# Editing a nanobody against fatty acid-binding protein homolog 7

The target is fatty acid-binding protein homolog 7 from Rhabditomorpha: MASMNDFIGRWKLVQTENFDEYMKEIGVGLITRKAAAHLKPILEIRLDGETWNFDQFSTFKNTKLSFKLGEEFVENSPDDRTYNSLFTFENGKLTHRQNKIKENHKSSVLTTWLENGKLIQTYQSGDVICRREWERE

The starting binder is a 118-residue nanobody: QVQLVESGGGLVQAGGSLRLSCAASGSLSSFSPAGWYRQAPGKERELVAAINIRSDGYYYADSVKGRFTISRDNAKNTVYLQMNSLKPEDTAVYYCAAVKGGGIPDYWGQGTQVTVSS

In silico complex, binder last:
Amino acid sequence: MASMNDFIGRWKLVQTENFDEYMKEIGVGLITRKAAAHLKPILEIRLDGETWNFDQFSTFKNTKLSFKLGEEFVENSPDDRTYNSLFTFENGKLTHRQNKIKENHKSSVLTTWLENGKLIQTYQSGDVICRREWERE
Amino acid sequence: QVQLVESGGGLVQAGGSLRLSCAASGSLSSFSPAGWYRQAPGKERELVAAINIRSDGYYYADSVKGRFTISRDNAKNTVYLQMNSLKPEDTAVYYCAAVKGGGIPDYWGQGTQVTVSS
Repeated sequence: MASMNDFIGRWKLVQTENFDEYMKEIGVGLITRKAAAHLKPILEIRLDGETWNFDQFSTFKNTKLSFKLGEEFVENSPDDRTYNSLFTFENGKLTHRQNKIKENHKSSVLTTWLENGKLIQTYQSGDVICRREWERE
Repeated sequence: QVQLVESGGGLVQAGGSLRLSCAASGSLSSFSPAGWYRQAPGKERELVAAINIRSDGYYYADSVKGRFTISRDNAKNTVYLQMNSLKPEDTAVYYCAAVKGGGIPDYWGQGTQVTVSS
């Protein structure tokens, strides 16, 4: 049975489906969407005490995200959208809920789990679903 | 309200160089990212290069990697595209575009013609 500690490590993006449509749904501008669609970022997952760190690295943008499971926090996205966010882990799946704070923003749910040695993510906003797959570096 | 003005296009022989400039009417630091698109006759507009104003991160289309360089000068509120080793297939109207923070849609300039003769 997978534990969240099995997520720890460095992961390279190897497959993406519907990411441009997801970014469009949540309001990401065209330049950012088209640049991001071509990136092959590295995701680094680390645990320090109770604080999880999800850091993404690419030639276009680096992002850092720190959180504790079960604790709500204010999250600012790289493109300056703001959420009330919560990470929970149950049944081998990490769920990241991004609840909009501003009326004209969109809420989103991101789910992460291990499948056949790959880290799998789905991103959903409304009816739009994106899937991304990562392999260990 | 926000205006982007391109300059620096023109006619150049294959193998030559041009530098495009995109001047913003407001502070460049309020826009991230900024980029250059091009559109050849009968073709769809394509993203050529982009720069993350906050971090100087970059993106280049495969067709221009190693030949084109995007940069910025915040004091002049200007984004540049240095185009070296130009080829006839680089002939297009080049448009500057930028995203104002907070998820606001892209802003576009009028375009500047680049023509590369053989």

The site includes a helical stretch of the target carrying Leu30, Ile31, Thr32, Lys34, Ala35 and His38. Nearby lie a loop bearing Thr59 and Phe60 and an acidic patch at Asp79 and Asp80. Residues are numbered sequentially along each chain, without an antibody numbering scheme.

All structures and binding outcomes here are computed, and none has been measured. Each variant is built on the best design so far, called the template, and compared with it.

## Pro33 to Val, Asp106 to Glu

The first variant has valine in place of Pro33 in CDR1 and glutamate in place of Asp106 in CDR3. Pro33 rests against target Ile31 and Phe60. Asp106 touches target Gly29, Leu30 and Ile31, hydrogen bonding to the backbone of the latter two.

Predicted affinity falls. Val33 keeps proline's partners, but Glu106 loses Gly29 and the bond to Leu30, and binder Ala50 leaves target Phe60. The longer acid may fit this backbone less well, though the edits are not tested separately.

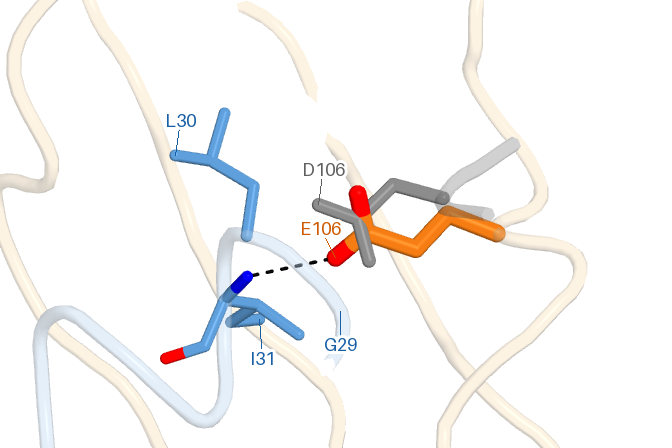
Glutamate in place of Asp106 beside target Gly29, Leu30 and Ile31, with the old side chain gray, the new one orange and target residues blue. These views use one predicted model apiece and draw its polar contacts as dashes; the discussion ignores those that don't recur across predictions.

## Asp56 to Asn, Gly101 to Asn

Asparagine goes in place of both Asp56 in CDR2, which has no stable contact, and Gly101 in CDR3, which grazes target Asp80.

The pair is expected to hurt. Neither asparagine gains a partner, so the contacts leave the loss unexplained.

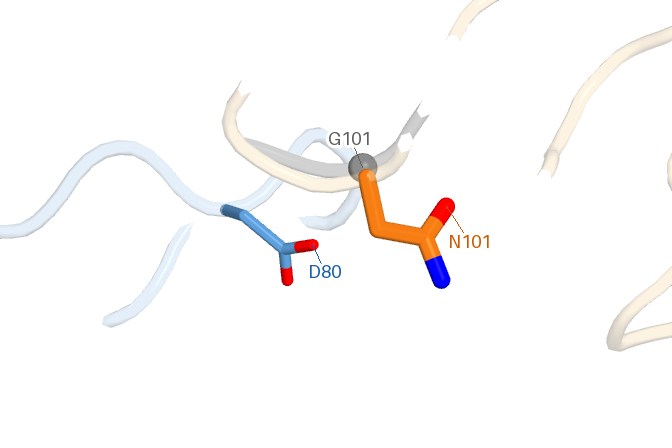
Asparagine in place of Gly101, with target Asp80.

## Lys100 to Arg, Gly101 to Asn

Here arginine stands in place of Lys100, a CDR3 residue with no lasting hold on the target, and asparagine in place of Gly101 near target Asp80.

This variant is predicted to bind worse. Arg100 finds no partner and Asn101 only brushes Asp80. Binder Asp106 loses its bond to the target's Leu30 backbone, perhaps because the loop shifts.

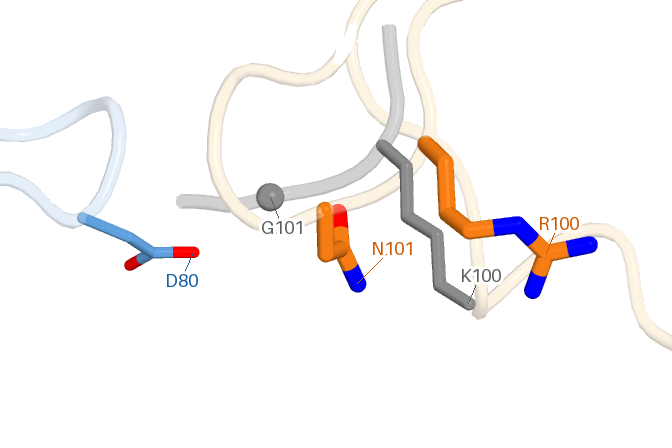
Arginine in place of Lys100 and asparagine in place of Gly101, with target Asp80.

## Arg54 to Pro, Gly57 to Ser, Gly103 to Arg

This variant puts proline in place of Arg54, serine in place of Gly57 and arginine in place of Gly103. Arg54 forms a salt bridge with target Asp80, Gly57 skims target Thr59 and Phe60, and Gly103 bonds backbone to backbone with target Asp79.

The result is a large predicted loss, with no reliable model of the complex. Proline is rigid and glycine unusually flexible, so these swaps may distort CDR2 and CDR3.

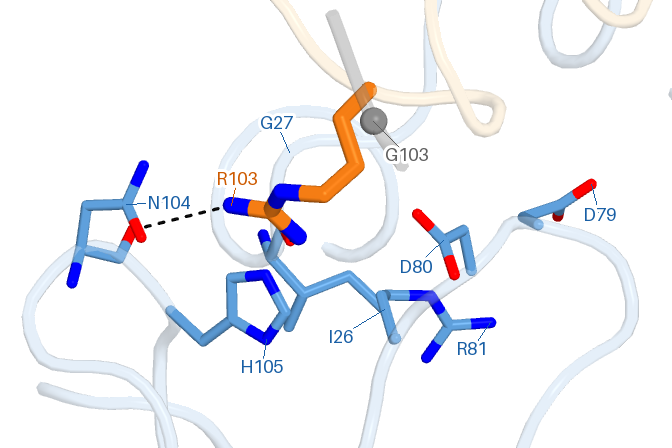
Arginine in place of Gly103, with target residues including Asp79, Asp80 and Arg81.

## Tyr58 to Thr, Lys100 to Leu, Gly101 to Arg

The edits are threonine in place of Tyr58, leucine in place of Lys100 and arginine in place of Gly101. Tyr58 lies against target Thr59 and bonds to it through its backbone, while the other two contribute little contact.

Predicted affinity drops. Thr58 loses those bonds, Leu100 stays unengaged, and Arg101 forms no salt bridge with target Asp80. The loosened CDR2 is a plausible cause.

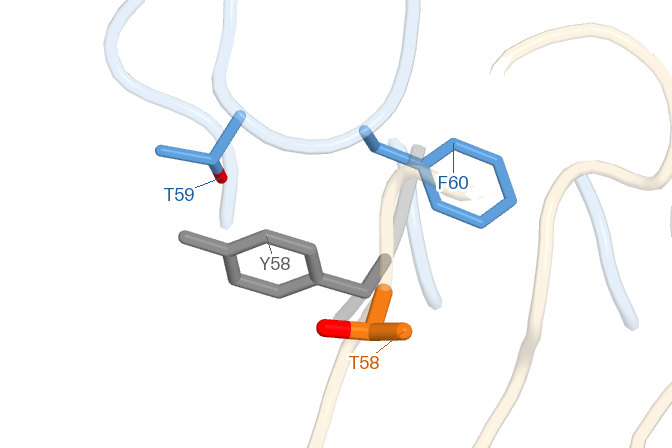
Threonine in place of Tyr58, with target Thr59 and Phe60.

## Gly101 to Asn, Asp106 to Glu

Asparagine in place of Gly101, near target Asp80, is now paired with glutamate in place of Asp106, which holds the backbone of target Leu30 and Ile31.

The combination is predicted to be harmful. Asn101 does settle against Asp80, and binder Tyr58 adds a backbone bond to target Phe60. However, Glu106 keeps only Leu30, and losing Gly29 and Ile31 may outweigh those additions.

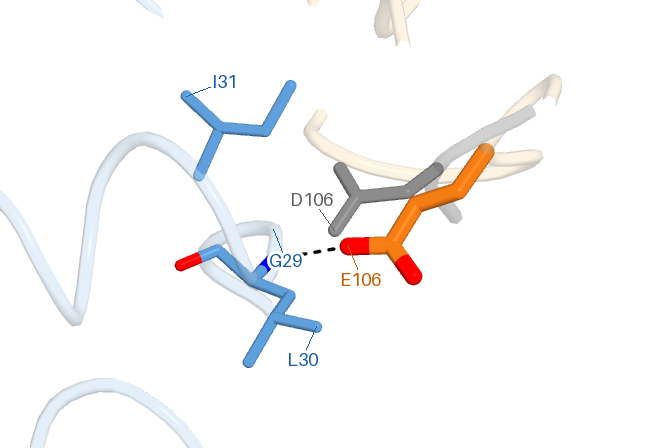
Glutamate in place of Asp106, with target Gly29, Leu30 and Ile31.

## Arg54 to His, Tyr59 to Leu, Asp106 to Trp

Next come histidine in place of Arg54, leucine in place of Tyr59 and tryptophan in place of Asp106. The old residues meet the target at Asp80, at Ala35 and His38, and at Gly29 through Ile31, respectively.

Predicted affinity falls steeply, and the binder's placement becomes uncertain. Giving up a positive charge, an aromatic ring and a carboxylate together may disturb too much of the interface.

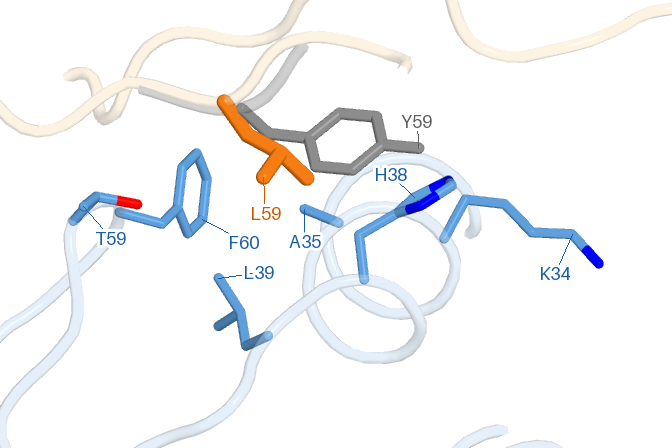
Leucine in place of Tyr59, with target residues including Ala35, His38 and Phe60.

## Ala50 to Val, Ala97 to Phe, Asp106 to Gln

This variant carries valine in place of Ala50, phenylalanine in place of Ala97 and glutamine in place of Asp106. The alanines touch target Phe60 and Ile31, respectively, and Asp106 bonds to the backbone of Leu30 and Ile31.

It is predicted to bind far worse and yields no trustworthy pose. The larger side chains may crowd the interface, and glutamine lacks the charge that strengthens aspartate's hydrogen bonds.

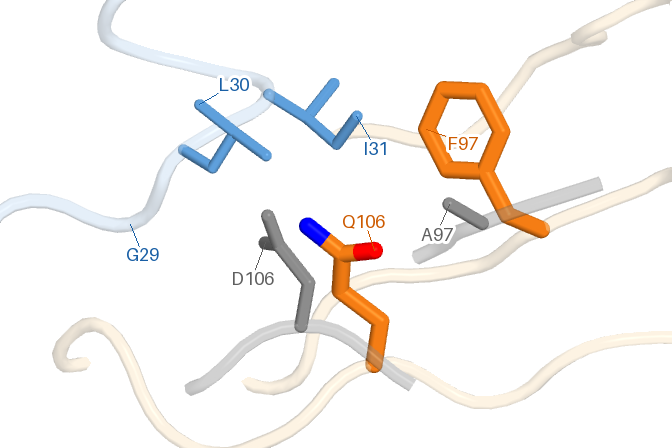
Glutamine in place of Asp106 and phenylalanine in place of Ala97, with target Gly29, Leu30 and Ile31.

## Gly35 to Ile, Arg54 to Tyr, Ser55 to Met

Isoleucine goes in place of Gly35, tyrosine in place of Arg54 and methionine in place of Ser55. Gly35 and Ser55 lightly touch target Ile31 and Phe60, respectively, while Arg54 pairs with target Asp80.

A large predicted loss follows, again without a dependable complex. Isoleucine may not fit where glycine sat, but the cause cannot be singled out.

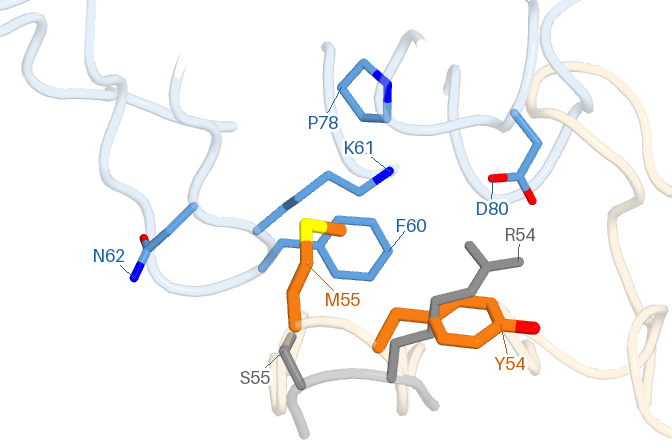
Tyrosine in place of Arg54 and methionine in place of Ser55, laid onto the template's pose, with target residues including Phe60 and Asp80.

## Val99 to Glu, Pro105 to Ser

Both edits lie in CDR3: glutamate in place of Val99, which leans on target Ile31, and serine in place of Pro105, which has no stable contact.

Predicted affinity rises, and this variant becomes the template. Glu99 hydrogen bonds to the backbone of target Leu30, Ile31 and Thr32, and to the Thr32 side chain. Binder Gly102 gains a backbone bond to target Asp79, while Asp106 gives up its bond to Ile31.

The first turn of a helix exposes backbone NH groups that suit a carboxylate, so Glu99 probably caps the helix. Ser105 makes no steady contact but could contribute through loop shape.

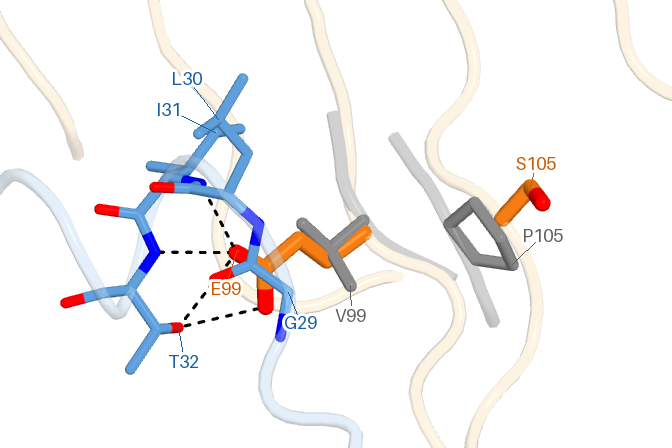
Glutamate in place of Val99 and serine in place of Pro105, with target Gly29, Leu30, Ile31 and Thr32.

## Pro33 to Val, Gly101 to Asn

The new template receives valine in place of Pro33, which touches target Ile31 and Phe60, and asparagine in place of Gly101, which now grazes target Asp79.

The pair gives a predicted gain, and both edits are kept. Val33 retains the same partners, while Asn101 lies against Asp79 and Asp80 and hydrogen bonds to Asp80. The gain comes despite the loss of the Arg54 salt bridge and of some packing by binder Tyr37 and Ala50.

Both edits appeared earlier in variants predicted to bind worse. Glu99 and Ser105 may have repositioned CDR3 so that the asparagine can make its bond.

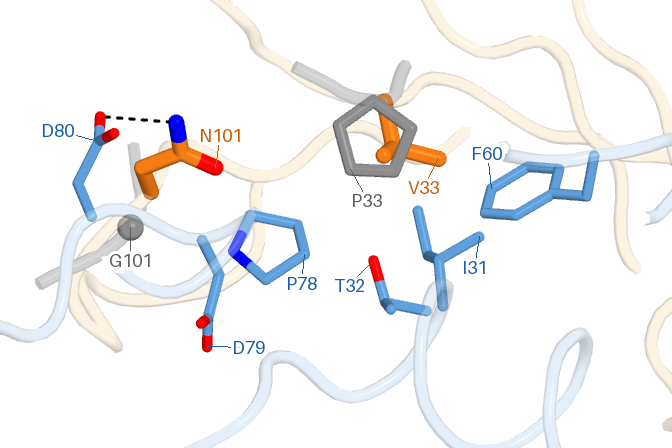
Valine in place of Pro33 and asparagine in place of Gly101, with target residues including Ile31, Phe60, Asp79 and Asp80.

## Gly57 to Leu, Gly102 to Asp

Leucine is tried in place of Gly57, which skims target Thr59 and Phe60, with aspartate in place of Gly102, whose backbone bonds to target Asp79.

These edits are expected to hurt. Leu57 reaches target Thr59, Phe60 and Lys61, but neighboring Tyr58 loses its hold on Thr59. Asp102 loses the Asp79 bond, possibly repelled by the acidic patch.

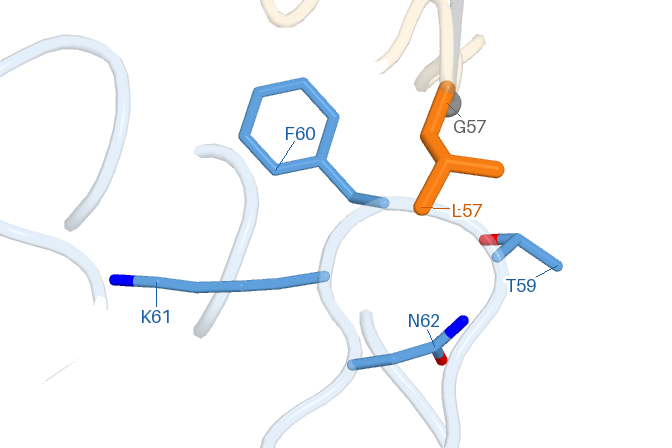
Leucine in place of Gly57, with target Thr59, Phe60, Lys61 and Asn62.

## Ile51 to Leu, Tyr58 to Ser, Tyr59 to Glu

CDR2 takes leucine in place of Ile51, serine in place of Tyr58 and glutamate in place of Tyr59. Ile51 brushes target Phe60, Tyr58 bonds to the backbone of Thr59 and Phe60, and Tyr59 rests on Ala35 and His38.

Predicted affinity falls sharply. Leu51 changes little, and Ser58 keeps only backbone pairing with Thr59. Glu59 bonds to target Thr59 and touches Ala35, Leu39 and Phe60, but leaves His38. These largely nonpolar surroundings probably suit a ring better than a charge.

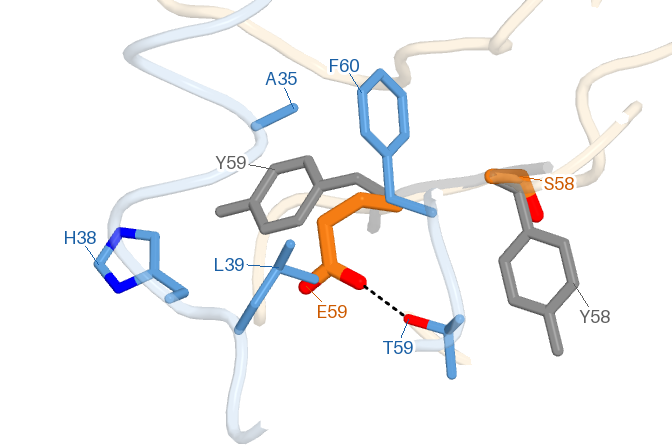
Glutamate in place of Tyr59 and serine in place of Tyr58, with target Ala35, His38, Leu39, Thr59 and Phe60.

## Tyr59 to Gly, Gly102 to Tyr

This variant has glycine in place of Tyr59, which covers target Ala35 and His38, and tyrosine in place of Gly102, the backbone partner of target Asp79.

It is predicted to bind much worse. Gly59 loses both helix contacts. Tyr102 lies against target Asp79 and Asp80, but its backbone bond moves to Gly29. Although the Arg54 salt bridge returns, it seems not to offset the missing ring and rearranged loop.

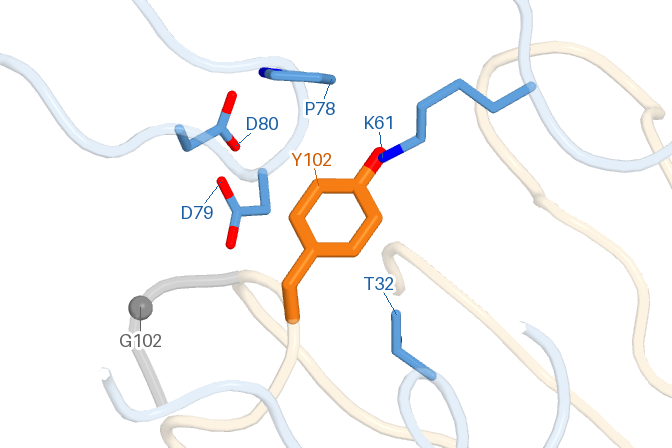
Tyrosine in place of Gly102, with the old binder laid onto the new pose and target residues including Pro78, Asp79 and Asp80.

## Ile53 to Leu, Ala97 to Val, Asp106 to Glu

The edits are leucine in place of Ile53, valine in place of Ala97 and glutamate in place of Asp106. Ile53 has no stable contact, and in this template Ala97 and Asp106 only graze target Ile31 and Leu30, respectively.

The set is predicted to be helpful and becomes the template. Val97 presses against Ile31 and Glu106 against Leu30, while Leu53 stays unengaged and binder Tyr37 leaves Ile31. Modest growth may fill gaps along the helix. With Glu99 now holding the target backbone, lengthening residue 106 probably costs less than before.

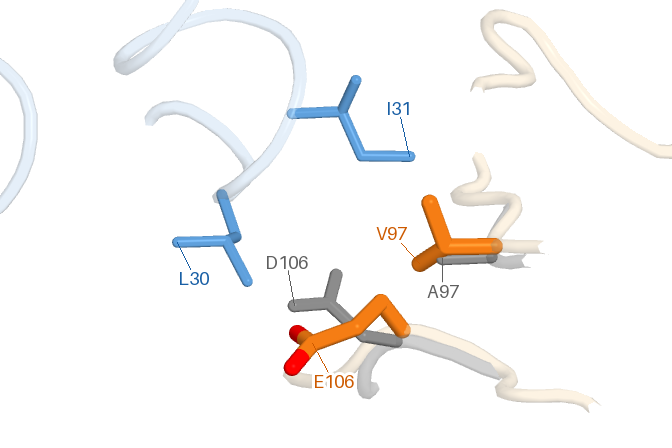
Glutamate in place of Asp106 and valine in place of Ala97, with target Leu30 and Ile31.

## Ile51 to Ser, Asn52 to Gly, Gly57 to Asn

Serine goes in place of Ile51, glycine in place of Asn52 and asparagine in place of Gly57. Asn52 touches target Phe60 and bonds to its backbone, while the other two only skim that loop.

The predicted loss is large. Ser51 and Gly52 make no lasting contact, and although Asn57 meets Phe60, binder Tyr58 releases target Thr59. The same release accompanied Leu57, suggesting that glycine here helps position Tyr58.

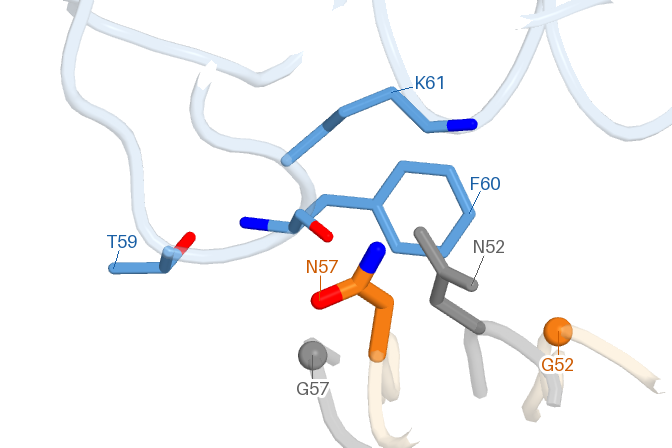
Asparagine in place of Gly57 and glycine in place of Asn52, with target Thr59, Phe60 and Lys61.

## Asn52 to Val, Tyr58 to Met, Glu99 to Ala

This variant has valine in place of Asn52, methionine in place of Tyr58 and alanine in place of Glu99. The old residues hydrogen bond to the target at Phe60, at Thr59 and Phe60, and at Leu30 through Thr32, respectively.

Predicted affinity plunges. Val52 still touches Phe60 but loses the bond, and Met58 keeps its backbone bonds without packing against Thr59. Ala99 loses the entire helix cap, which is probably a major cost.

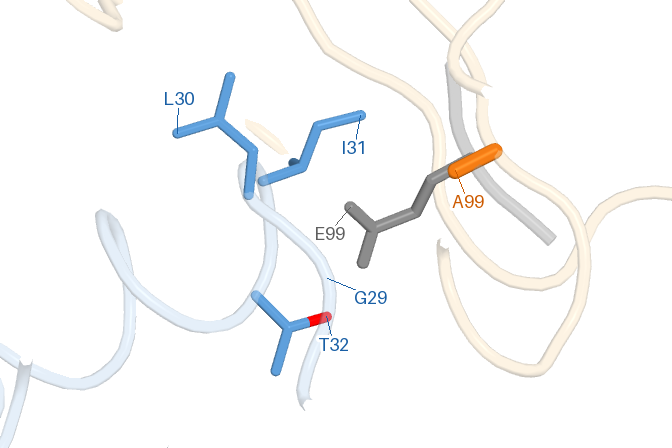
Alanine in place of Glu99, with target Gly29, Leu30, Ile31 and Thr32.

## Tyr59 to Asn, Val97 to Ile

Asparagine stands in place of Tyr59, which rests on target Ala35 and His38, and isoleucine in place of Val97, which touches target Ile31.

The variant is predicted to bind worse. Asn59 bonds to the Ala35 backbone but loses His38. Ile97 keeps Ile31, though binder Leu47 no longer reaches it. A new hydrogen bond may be a poor trade for tyrosine's broad surface.

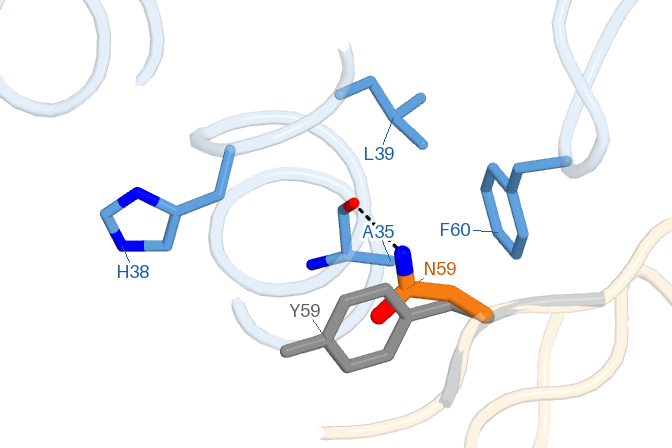
Asparagine in place of Tyr59, with target Ala35, His38, Leu39 and Phe60.

## The resulting design

The best design carries Val33, Leu53, Val97, Glu99, Asn101, Ser105 and Glu106. It is predicted to bind far better than the starting nanobody, and its interface is modelled with confidence.

Its sequence is: QVQLVESGGGLVQAGGSLRLSCAASGSLSSFSVAGWYRQAPGKERELVAAINLRSDGYYYADSVKGRFTISRDNAKNTVYLQMNSLKPEDTAVYYCVAEKNGGISEYWGQGTQVTVSS

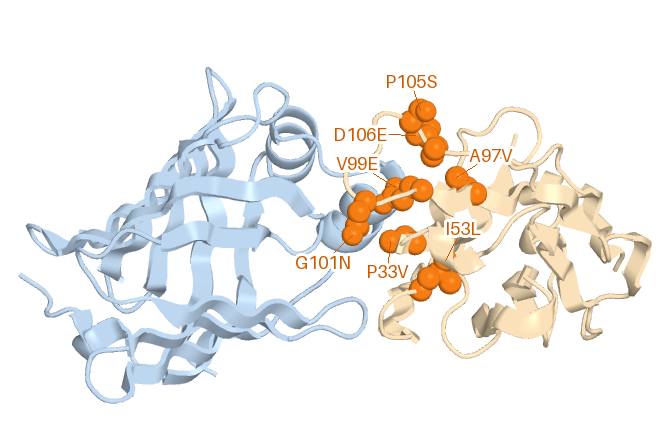
The final complex, with the target pale blue, the binder pale orange and the side chains that differ from the start as orange spheres.

## What this target wants from a binder

The predictions favor a carboxylate at binder position 99 to cap the target's Leu30 to Thr32 backbone. Nonpolar side chains surround target Ile31, namely Val33, Val97 and framework Leu47, while Glu106 rests on Leu30.

In CDR2, they favor Asn52 and Tyr58 for holding the target's Thr59 and Phe60 loop, and the ring of Tyr59 for covering Ala35 and His38. At the acidic patch, they favor the neutral hydrogen-bond donor Asn101 and the backbone of Gly102, with no need for a steady salt bridge.

They disfavor variants that replace either CDR2 tyrosine, add side chains at Gly57 or Gly102, or crowd position 97. Because every edit was tested alongside others, these preferences are inferences, and they depend on context: Val33, Asn101 and Glu106 accompany predicted gains only once Glu99 and Ser105 are in place.